Scientist: The surface this nanobody covers is mostly helical, with hydrophobic side chains bordered by charged ones. It belongs to a DUF3820 family protein from Flavobacteriaceae.

Target: MYNQHHKGKLLELAHYKMPFGKYKGRYLVDLPIAYLVWFRQKGYPPGKLGEHMQTMLDVKSDGLEPLIRKLQKEFPL

Starting nanobody: EVQLVESGGGLVQTGDSLRLSCAASGSTSAIKSMAWFRQAPGKQRELVARVYVSGIAFYADFAKVRFTISRDTAKQTVYLQMSSLRPEDTAVYYCAVSLNGRWYWGQGTQVTVSS

The predicted pose of the binder on its target:
């Protein structure tokens, strides 16, 4: 069980959806790494979306994607 | 270059709490994440917790209830609050930062938990 004061931020990331583009409506965890790398090279969107995209690319690169998917299963919307 | 200075380790008893600190200095603006690892004698170094710039944190299973990682971005300092310590938590605890696709390591601080 996760510590309560970290749970909200992690769930926000886990349930965040792409609001536009080729993958509109998909969870960020479901975006291909190459698509996220493209945004890193071109510049992430401003605000919360860009922050989450950057974190998600780092999470995928660090091999931590399975933890995001476990959270989605444990706490579905 | 980045330099890491750890503090807060020591000898404590089972059930005690302990707070580790690690200050990063030098070229810190490119740090992507900060983390704590630990290594017990005869074992491989293992991740305890990692926190990203966004404040999002990940924990090893053994740590996710009893330990809290936090980051003070203004001070470029990462903390590990450890509670309900057990003898199996005895290890050298290493601060680490992820920078330019690489881990940079501190020298480690010893935590010893007696029964």
């Amino acid at each position: 069980m996760y510590n309560q004061h970290h749970k909200g931020k992690l769930l926000e990331l886990a349930h965040y959806k792409m609001p536009f583009g080729k993958y509109k409506g998909r969870y960020l965890v479901d975006l291909p790494i190459a698509y996220l790398v493209w945004f890193r090279q071109k510049g992430y969107p401003p605000g919360k979306l860009g922050e989450h995209m950057q974190t998600m690319l780092d999470v995928k690169s660090d091999g931590l994607e399975p933890l995001i998917r476990k959270l989605q299963k444990e706490f579905p919307l | 270059e980045v330099q890491l200075v750890e503090s807060g380790g020591g000898l404590v008893q089972t059930g005690d709490s302990l707070r580790l600190s690690c200050a990063a200095s030098g070229s810190t603006s490119a740090i992507k994440s900060m983390a704590w690892f630990r290594q017990a004698p005869g074992k491989q170094r293992e991740l305890v917790a990692r926190v990203y710039v966004s404040g999002i944190a990940f924990y090893a299973d053994f740590a996710k209830v009893r330990f809290t990682i936090s980051r003070d971005t203004a001070k470029q300092t990462v903390y590990l609050q450890m509670s309900s310590l057990r003898p199996e938590d005895t290890a050298v605890y290493y601060c680490a930062v992820s920078l330019n696709g690489r881990w940079y390591w501190g020298q480690g601080t010893q935590v010893t938990v007696s029964s």

Colleague: Numbering runs sequentially along each chain, not by an antibody scheme. All structures and outcomes here are computer predictions, untested by experiment. Each trial is compared with the baseline, the best design so far.

Scientist: In the binder's CDR1, Lys32 grazes the target's Asp58. Is predicted binding tighter or looser after K32R?

Colleague: Tighter, so it joins the baseline. Arg32 forms a salt bridge with Asp58 and a hydrogen bond to the target's Gln54. Its broad, charged tip probably reaches both, outweighing a few lost framework contacts.

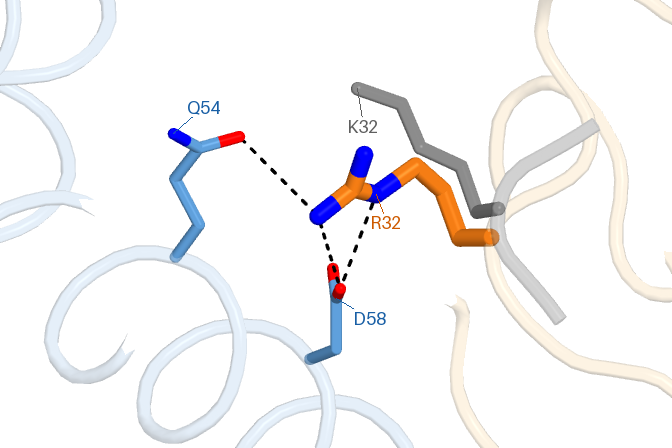
K32R beside Gln54 and Asp58, with the old side chain gray, the new one orange and target residues blue. The close-ups each come from a single predicted structure, whose polar contacts are dashed; the text counts only contacts that most of the models share.

Scientist: In CDR2, Ser54 contacts the target's Lys9, Glu51 and Thr55, while Ile56 lies against Lys9, Leu13 and Thr55. Claim: S54D with I56W binds about like the baseline. True or false?

Colleague: False; predicted binding is far worse, with no reliable placement. Aspartate may repel Glu51, or tryptophan may be too bulky; this trial cannot separate them.

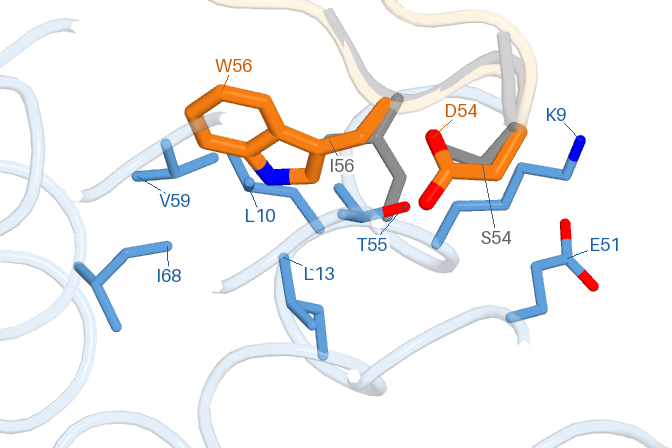
S54D and I56W overlaid on the baseline pose, near Lys9, Leu13, Glu51 and Thr55.

Scientist: CDR2's Tyr52 rests on the target's Thr55, Asp58, Val59 and Asp62, and hydrogen-bonds to Asp62. Where does Y52I stand?

Colleague: Far behind in predicted binding, and its position on the target is uncertain. Isoleucine presumably replaces neither the flat ring nor the hydroxyl.

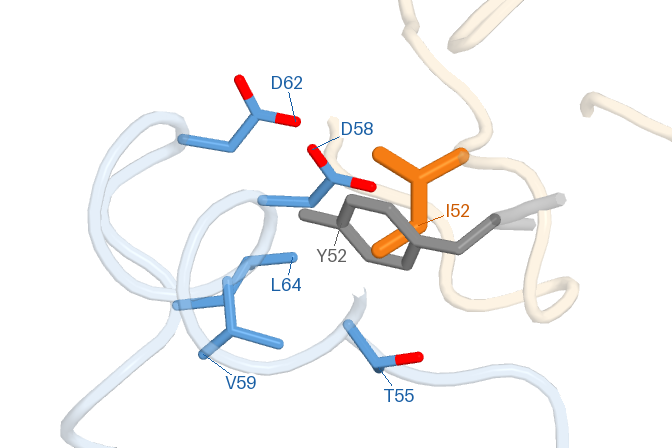
Y52I with Thr55, Asp58, Val59 and Asp62.

Scientist: Y52F keeps the ring that covers those residues but drops the hydroxyl. Weaker or stronger?

Colleague: Weaker in the prediction, though less drastically, and still without a dependable pose. That suggests the ring helps but needs the hydrogen bond to Asp62.

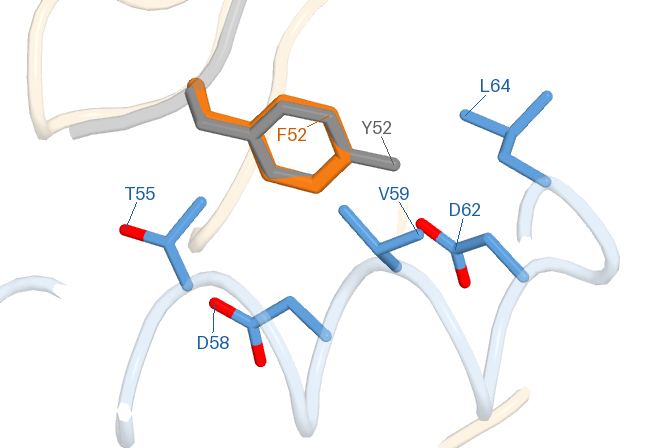
Y52F beside Val59 and Asp62.

Scientist: And Y52E, replacing that hydrogen-bonding ring with an acid: tighter or looser?

Colleague: Much looser, as modelled, with no clear binding arrangement. Besides losing the ring, it would put negative charge beside Asp58 and Asp62.

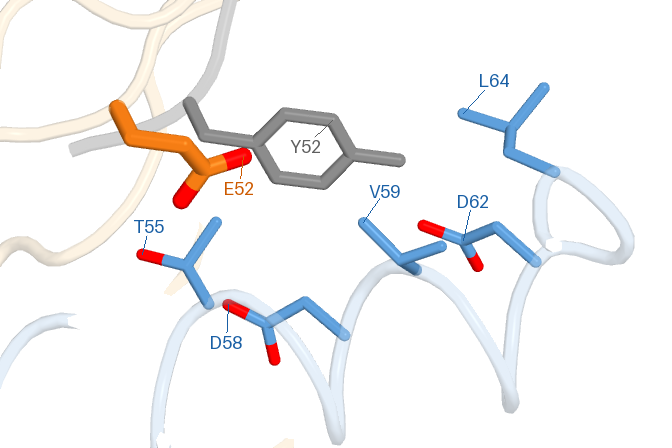
Y52E near Asp58 and Asp62.

Scientist: CDR2's Gly55 only brushes the target's His6. Claim: G55S binds about as well as the baseline.

Colleague: True, by prediction, so glycine stays. Serine brushes His6 and Lys9, apparently too lightly to matter.

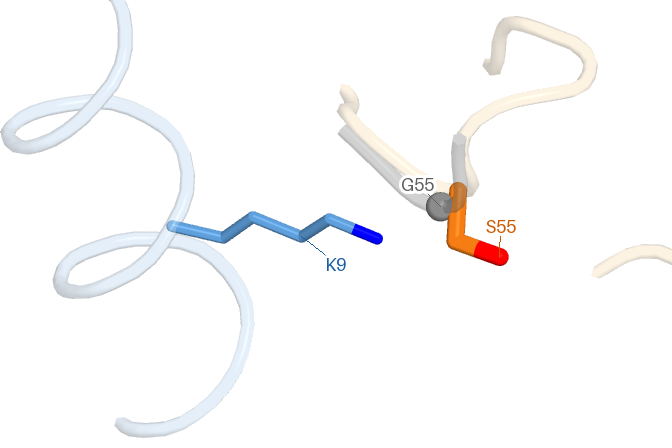
G55S near Lys9.

Scientist: Where does I56V stand, trimming a carbon from the side chain against Lys9, Leu13 and Thr55?

Colleague: Ahead in predicted binding, and it enters the baseline. Valine touches the same residues, so the contacts don't explain the gain. Perhaps it fits a tight space more easily.

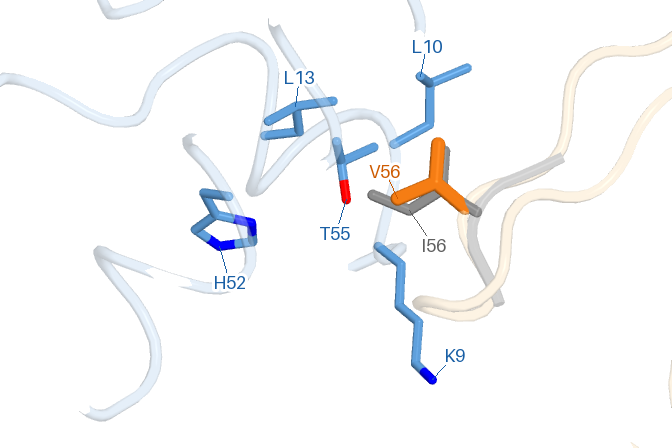
I56V among Lys9, Leu10, Leu13 and Thr55.

Scientist: CDR2's Phe58 sits in a hydrophobic patch, the target's Leu10, Val59, Leu64, Leu67 and Ile68. Weaker or stronger with F58I?

Colleague: Neither, in the model, so phenylalanine stays. Isoleucine loses Leu10 and Ile68 but keeps the others, and the binder's Tyr59 gains the target's Tyr2. A ring seems optional here.

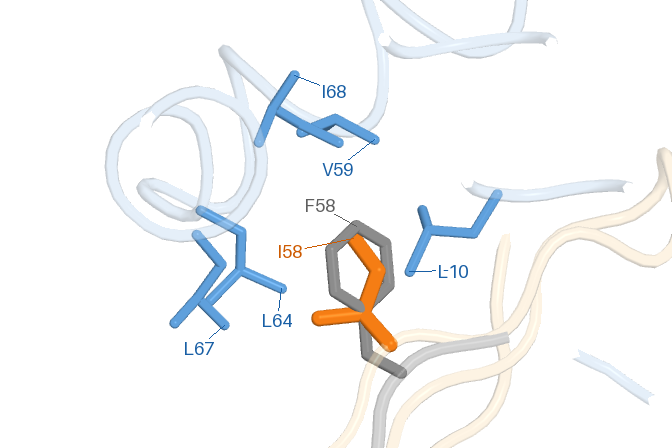
F58I with Leu10, Val59, Leu64, Leu67 and Ile68.

Scientist: Tighter or looser with F58T in that same patch?

Colleague: Far looser, the prediction says, and no pose is trustworthy. Threonine is probably too small and polar to cover these greasy side chains.

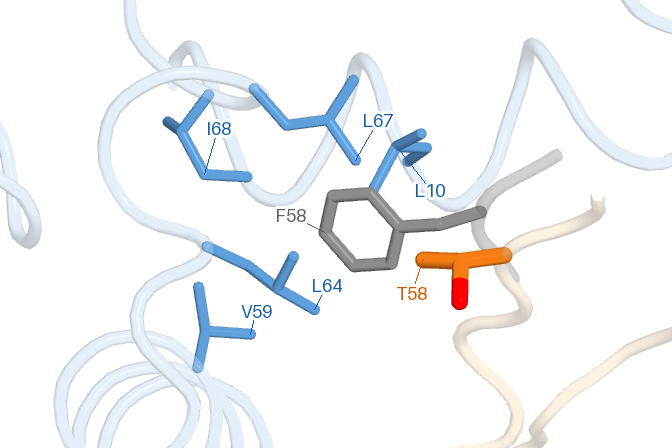
F58T facing Val59, Leu64 and Leu67.

Scientist: The binder's Val56 nestles against Lys9, Leu13 and Thr55. Claim: V56Y leaves binding about equal.

Colleague: False; it is predicted to bind far worse, without a settled position. Given valine's advantage over isoleucine, crowding is the likely cause.

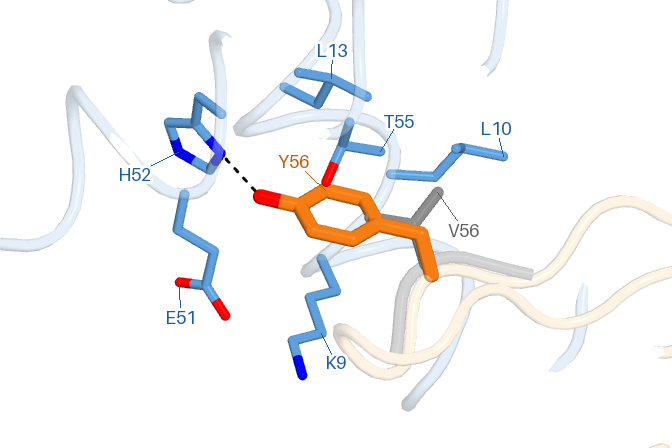
V56Y beside Lys9, Leu13 and Thr55.

Scientist: The binder's Arg32 bonds to Gln54 and Asp58. Where does R32H stand?

Colleague: Behind in computed binding. Histidine still touches Asp58, but the salt bridge and hydrogen bond disappear, probably because it is shorter and mostly neutral. Small gains elsewhere apparently don't compensate.

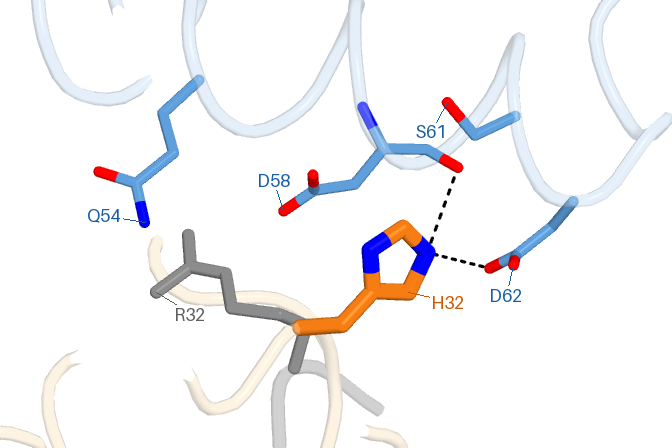
R32H near Gln54, Asp58 and Asp62.

Scientist: Y52M puts a flexible chain where tyrosine covers Val59 and bonds to Asp62. Weaker or stronger?

Colleague: Much weaker by prediction, with its placement unresolved. Hydrophobic length alone seems no substitute for a ring and hydroxyl.

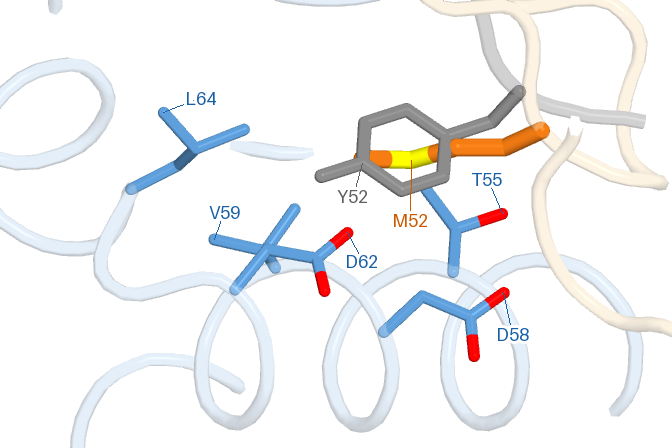
Y52M with Thr55, Asp58, Val59 and Asp62.

Scientist: Y52R and F58R together replace the ring by Asp62 and the ring in the hydrophobic patch. Tighter or looser?

Colleague: Far looser in the model, which finds no convincing pose. Arginine might suit the aspartates, but both rings are gone and burying charge among leucines is costly. Either mutation could be responsible.

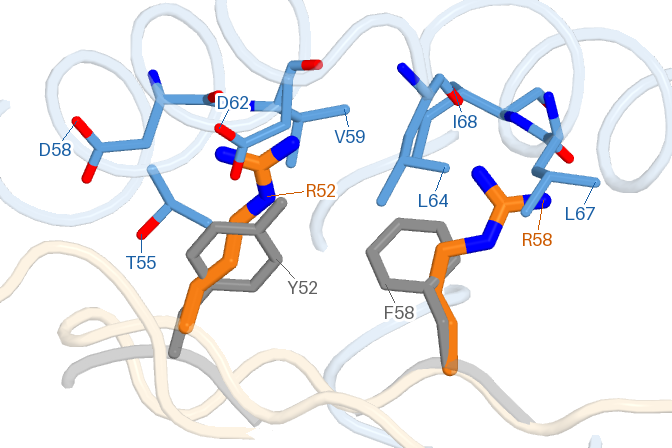
Y52R and F58R overlaid on the baseline pose, near Asp58, Asp62, Leu64 and Leu67.

Scientist: CDR2's Ala57 grazes the target's Leu10, and CDR3's Trp103 has no lasting target contact. Claim: A57I with W103P binds about like the baseline.

Colleague: False; predicted binding is far better, and both are carried forward. Ile57 lies against His6, Pro103 stays off the target, and the binder's Ser98 gains a hydrogen bond to Asp62. Isoleucine may add packing and proline may reshape CDR3, but neither is tested alone.

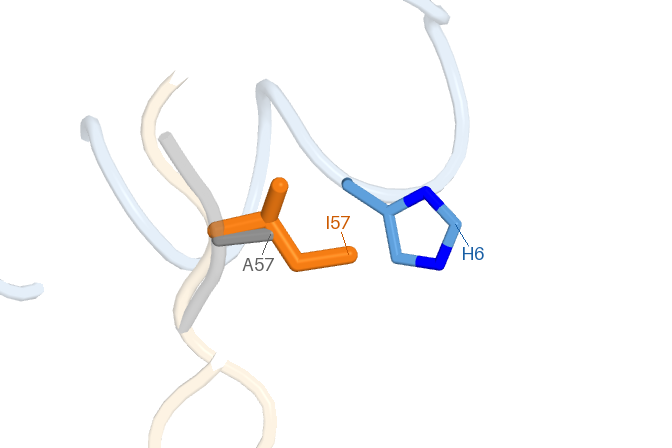
A57I beside His6.

Scientist: The binder's Tyr52 now touches the target's Leu64 as well. Where does Y52N stand?

Colleague: Far behind, as computed, with no secure placement. Asparagine can donate a hydrogen bond, but it probably lacks tyrosine's reach and surface.

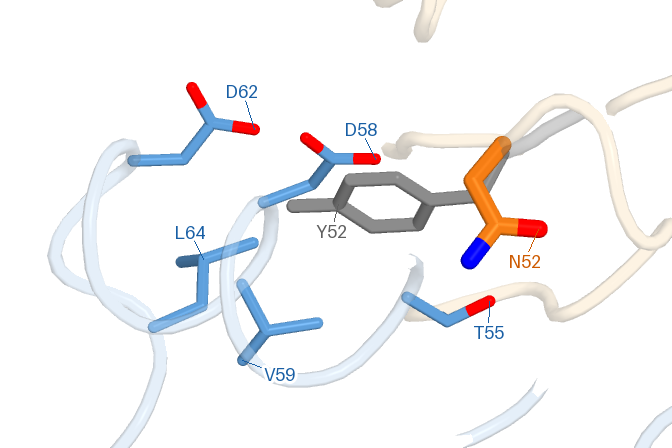
Y52N overlaid on the baseline pose, near Val59, Asp62 and Leu64.

Scientist: Y52V with V56Y swaps the tyrosine by Asp62 and the valine now against Lys9, Leu10, Leu13 and Thr55. Weaker or stronger?

Colleague: Much weaker in the prediction, and the pose is doubtful. The sites don't appear interchangeable: one likely loses its anchor while the other is overfilled, though their effects aren't separated here.

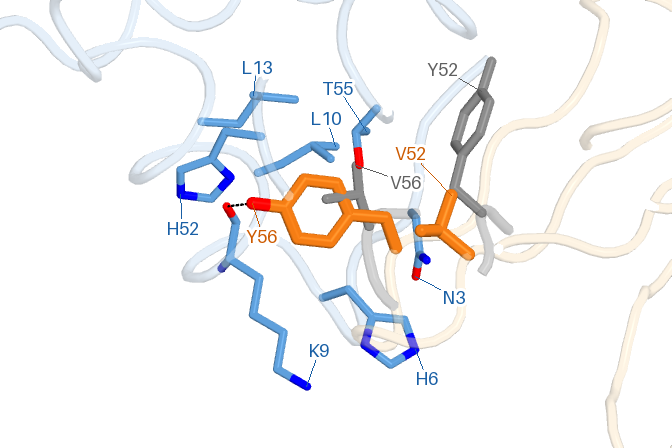
Y52V and V56Y, with Lys9, Leu10, Leu13 and Thr55.

Scientist: The binder's Phe58 still spans the patch from Leu10 to Ile68. Tighter or looser after F58L?

Colleague: Neither, really, in predicted binding, so the baseline stands. Leucine keeps all the patch contacts except Ile68. Elsewhere, the binder's Lys64 gains a salt bridge to the target's Glu74, while Tyr52 loses Leu64. A sizeable hydrophobic side chain again seems sufficient.

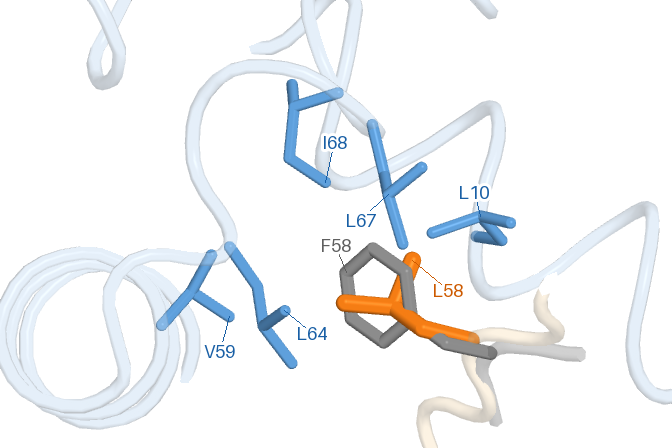
F58L with Leu10, Val59, Leu64, Leu67 and Ile68.

Scientist: Which design comes out best overall?

Colleague: The one carrying K32R, I56V, A57I and W103P. It is predicted to bind far better than the starting nanobody, with a confidently modelled interface.

Final nanobody: EVQLVESGGGLVQTGDSLRLSCAASGSTSAIRSMAWFRQAPGKQRELVARVYVSGVIFYADFAKVRFTISRDTAKQTVYLQMSSLRPEDTAVYYCAVSLNGRPYWGQGTQVTVSS

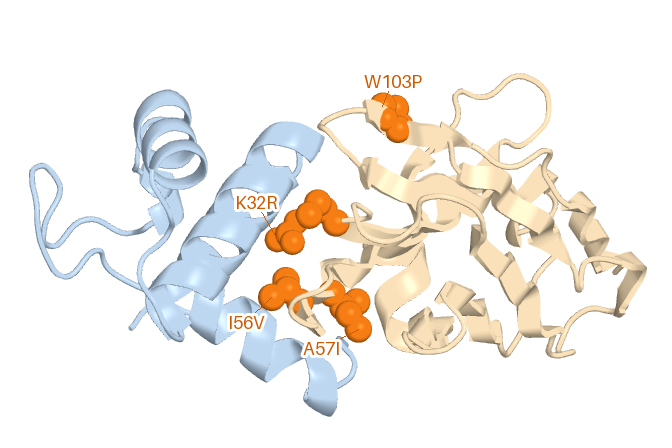
The final complex, target pale blue and binder pale orange, with side chains that differ from the start as orange spheres.

Scientist: So what does this target want from a binder?

Colleague: The predictions favor an interface centered on CDR2. Binder position 52 wants tyrosine, its ring over the helix and its hydroxyl at the target's Asp62. Position 58 wants phenylalanine, leucine or isoleucine in the hydrophobic patch, and position 56 a compact valine. Around them, the binder's Arg32 and Arg50 pair with the target's Asp58 and Asp62, and Ser54 hydrogen-bonds to Thr55. Ile57 and Pro103 are favored as a pair. The predictions argue against replacing Tyr52, putting a bulky ring at 56 or a small polar residue at 58, and giving up the long, positive side chain at 32.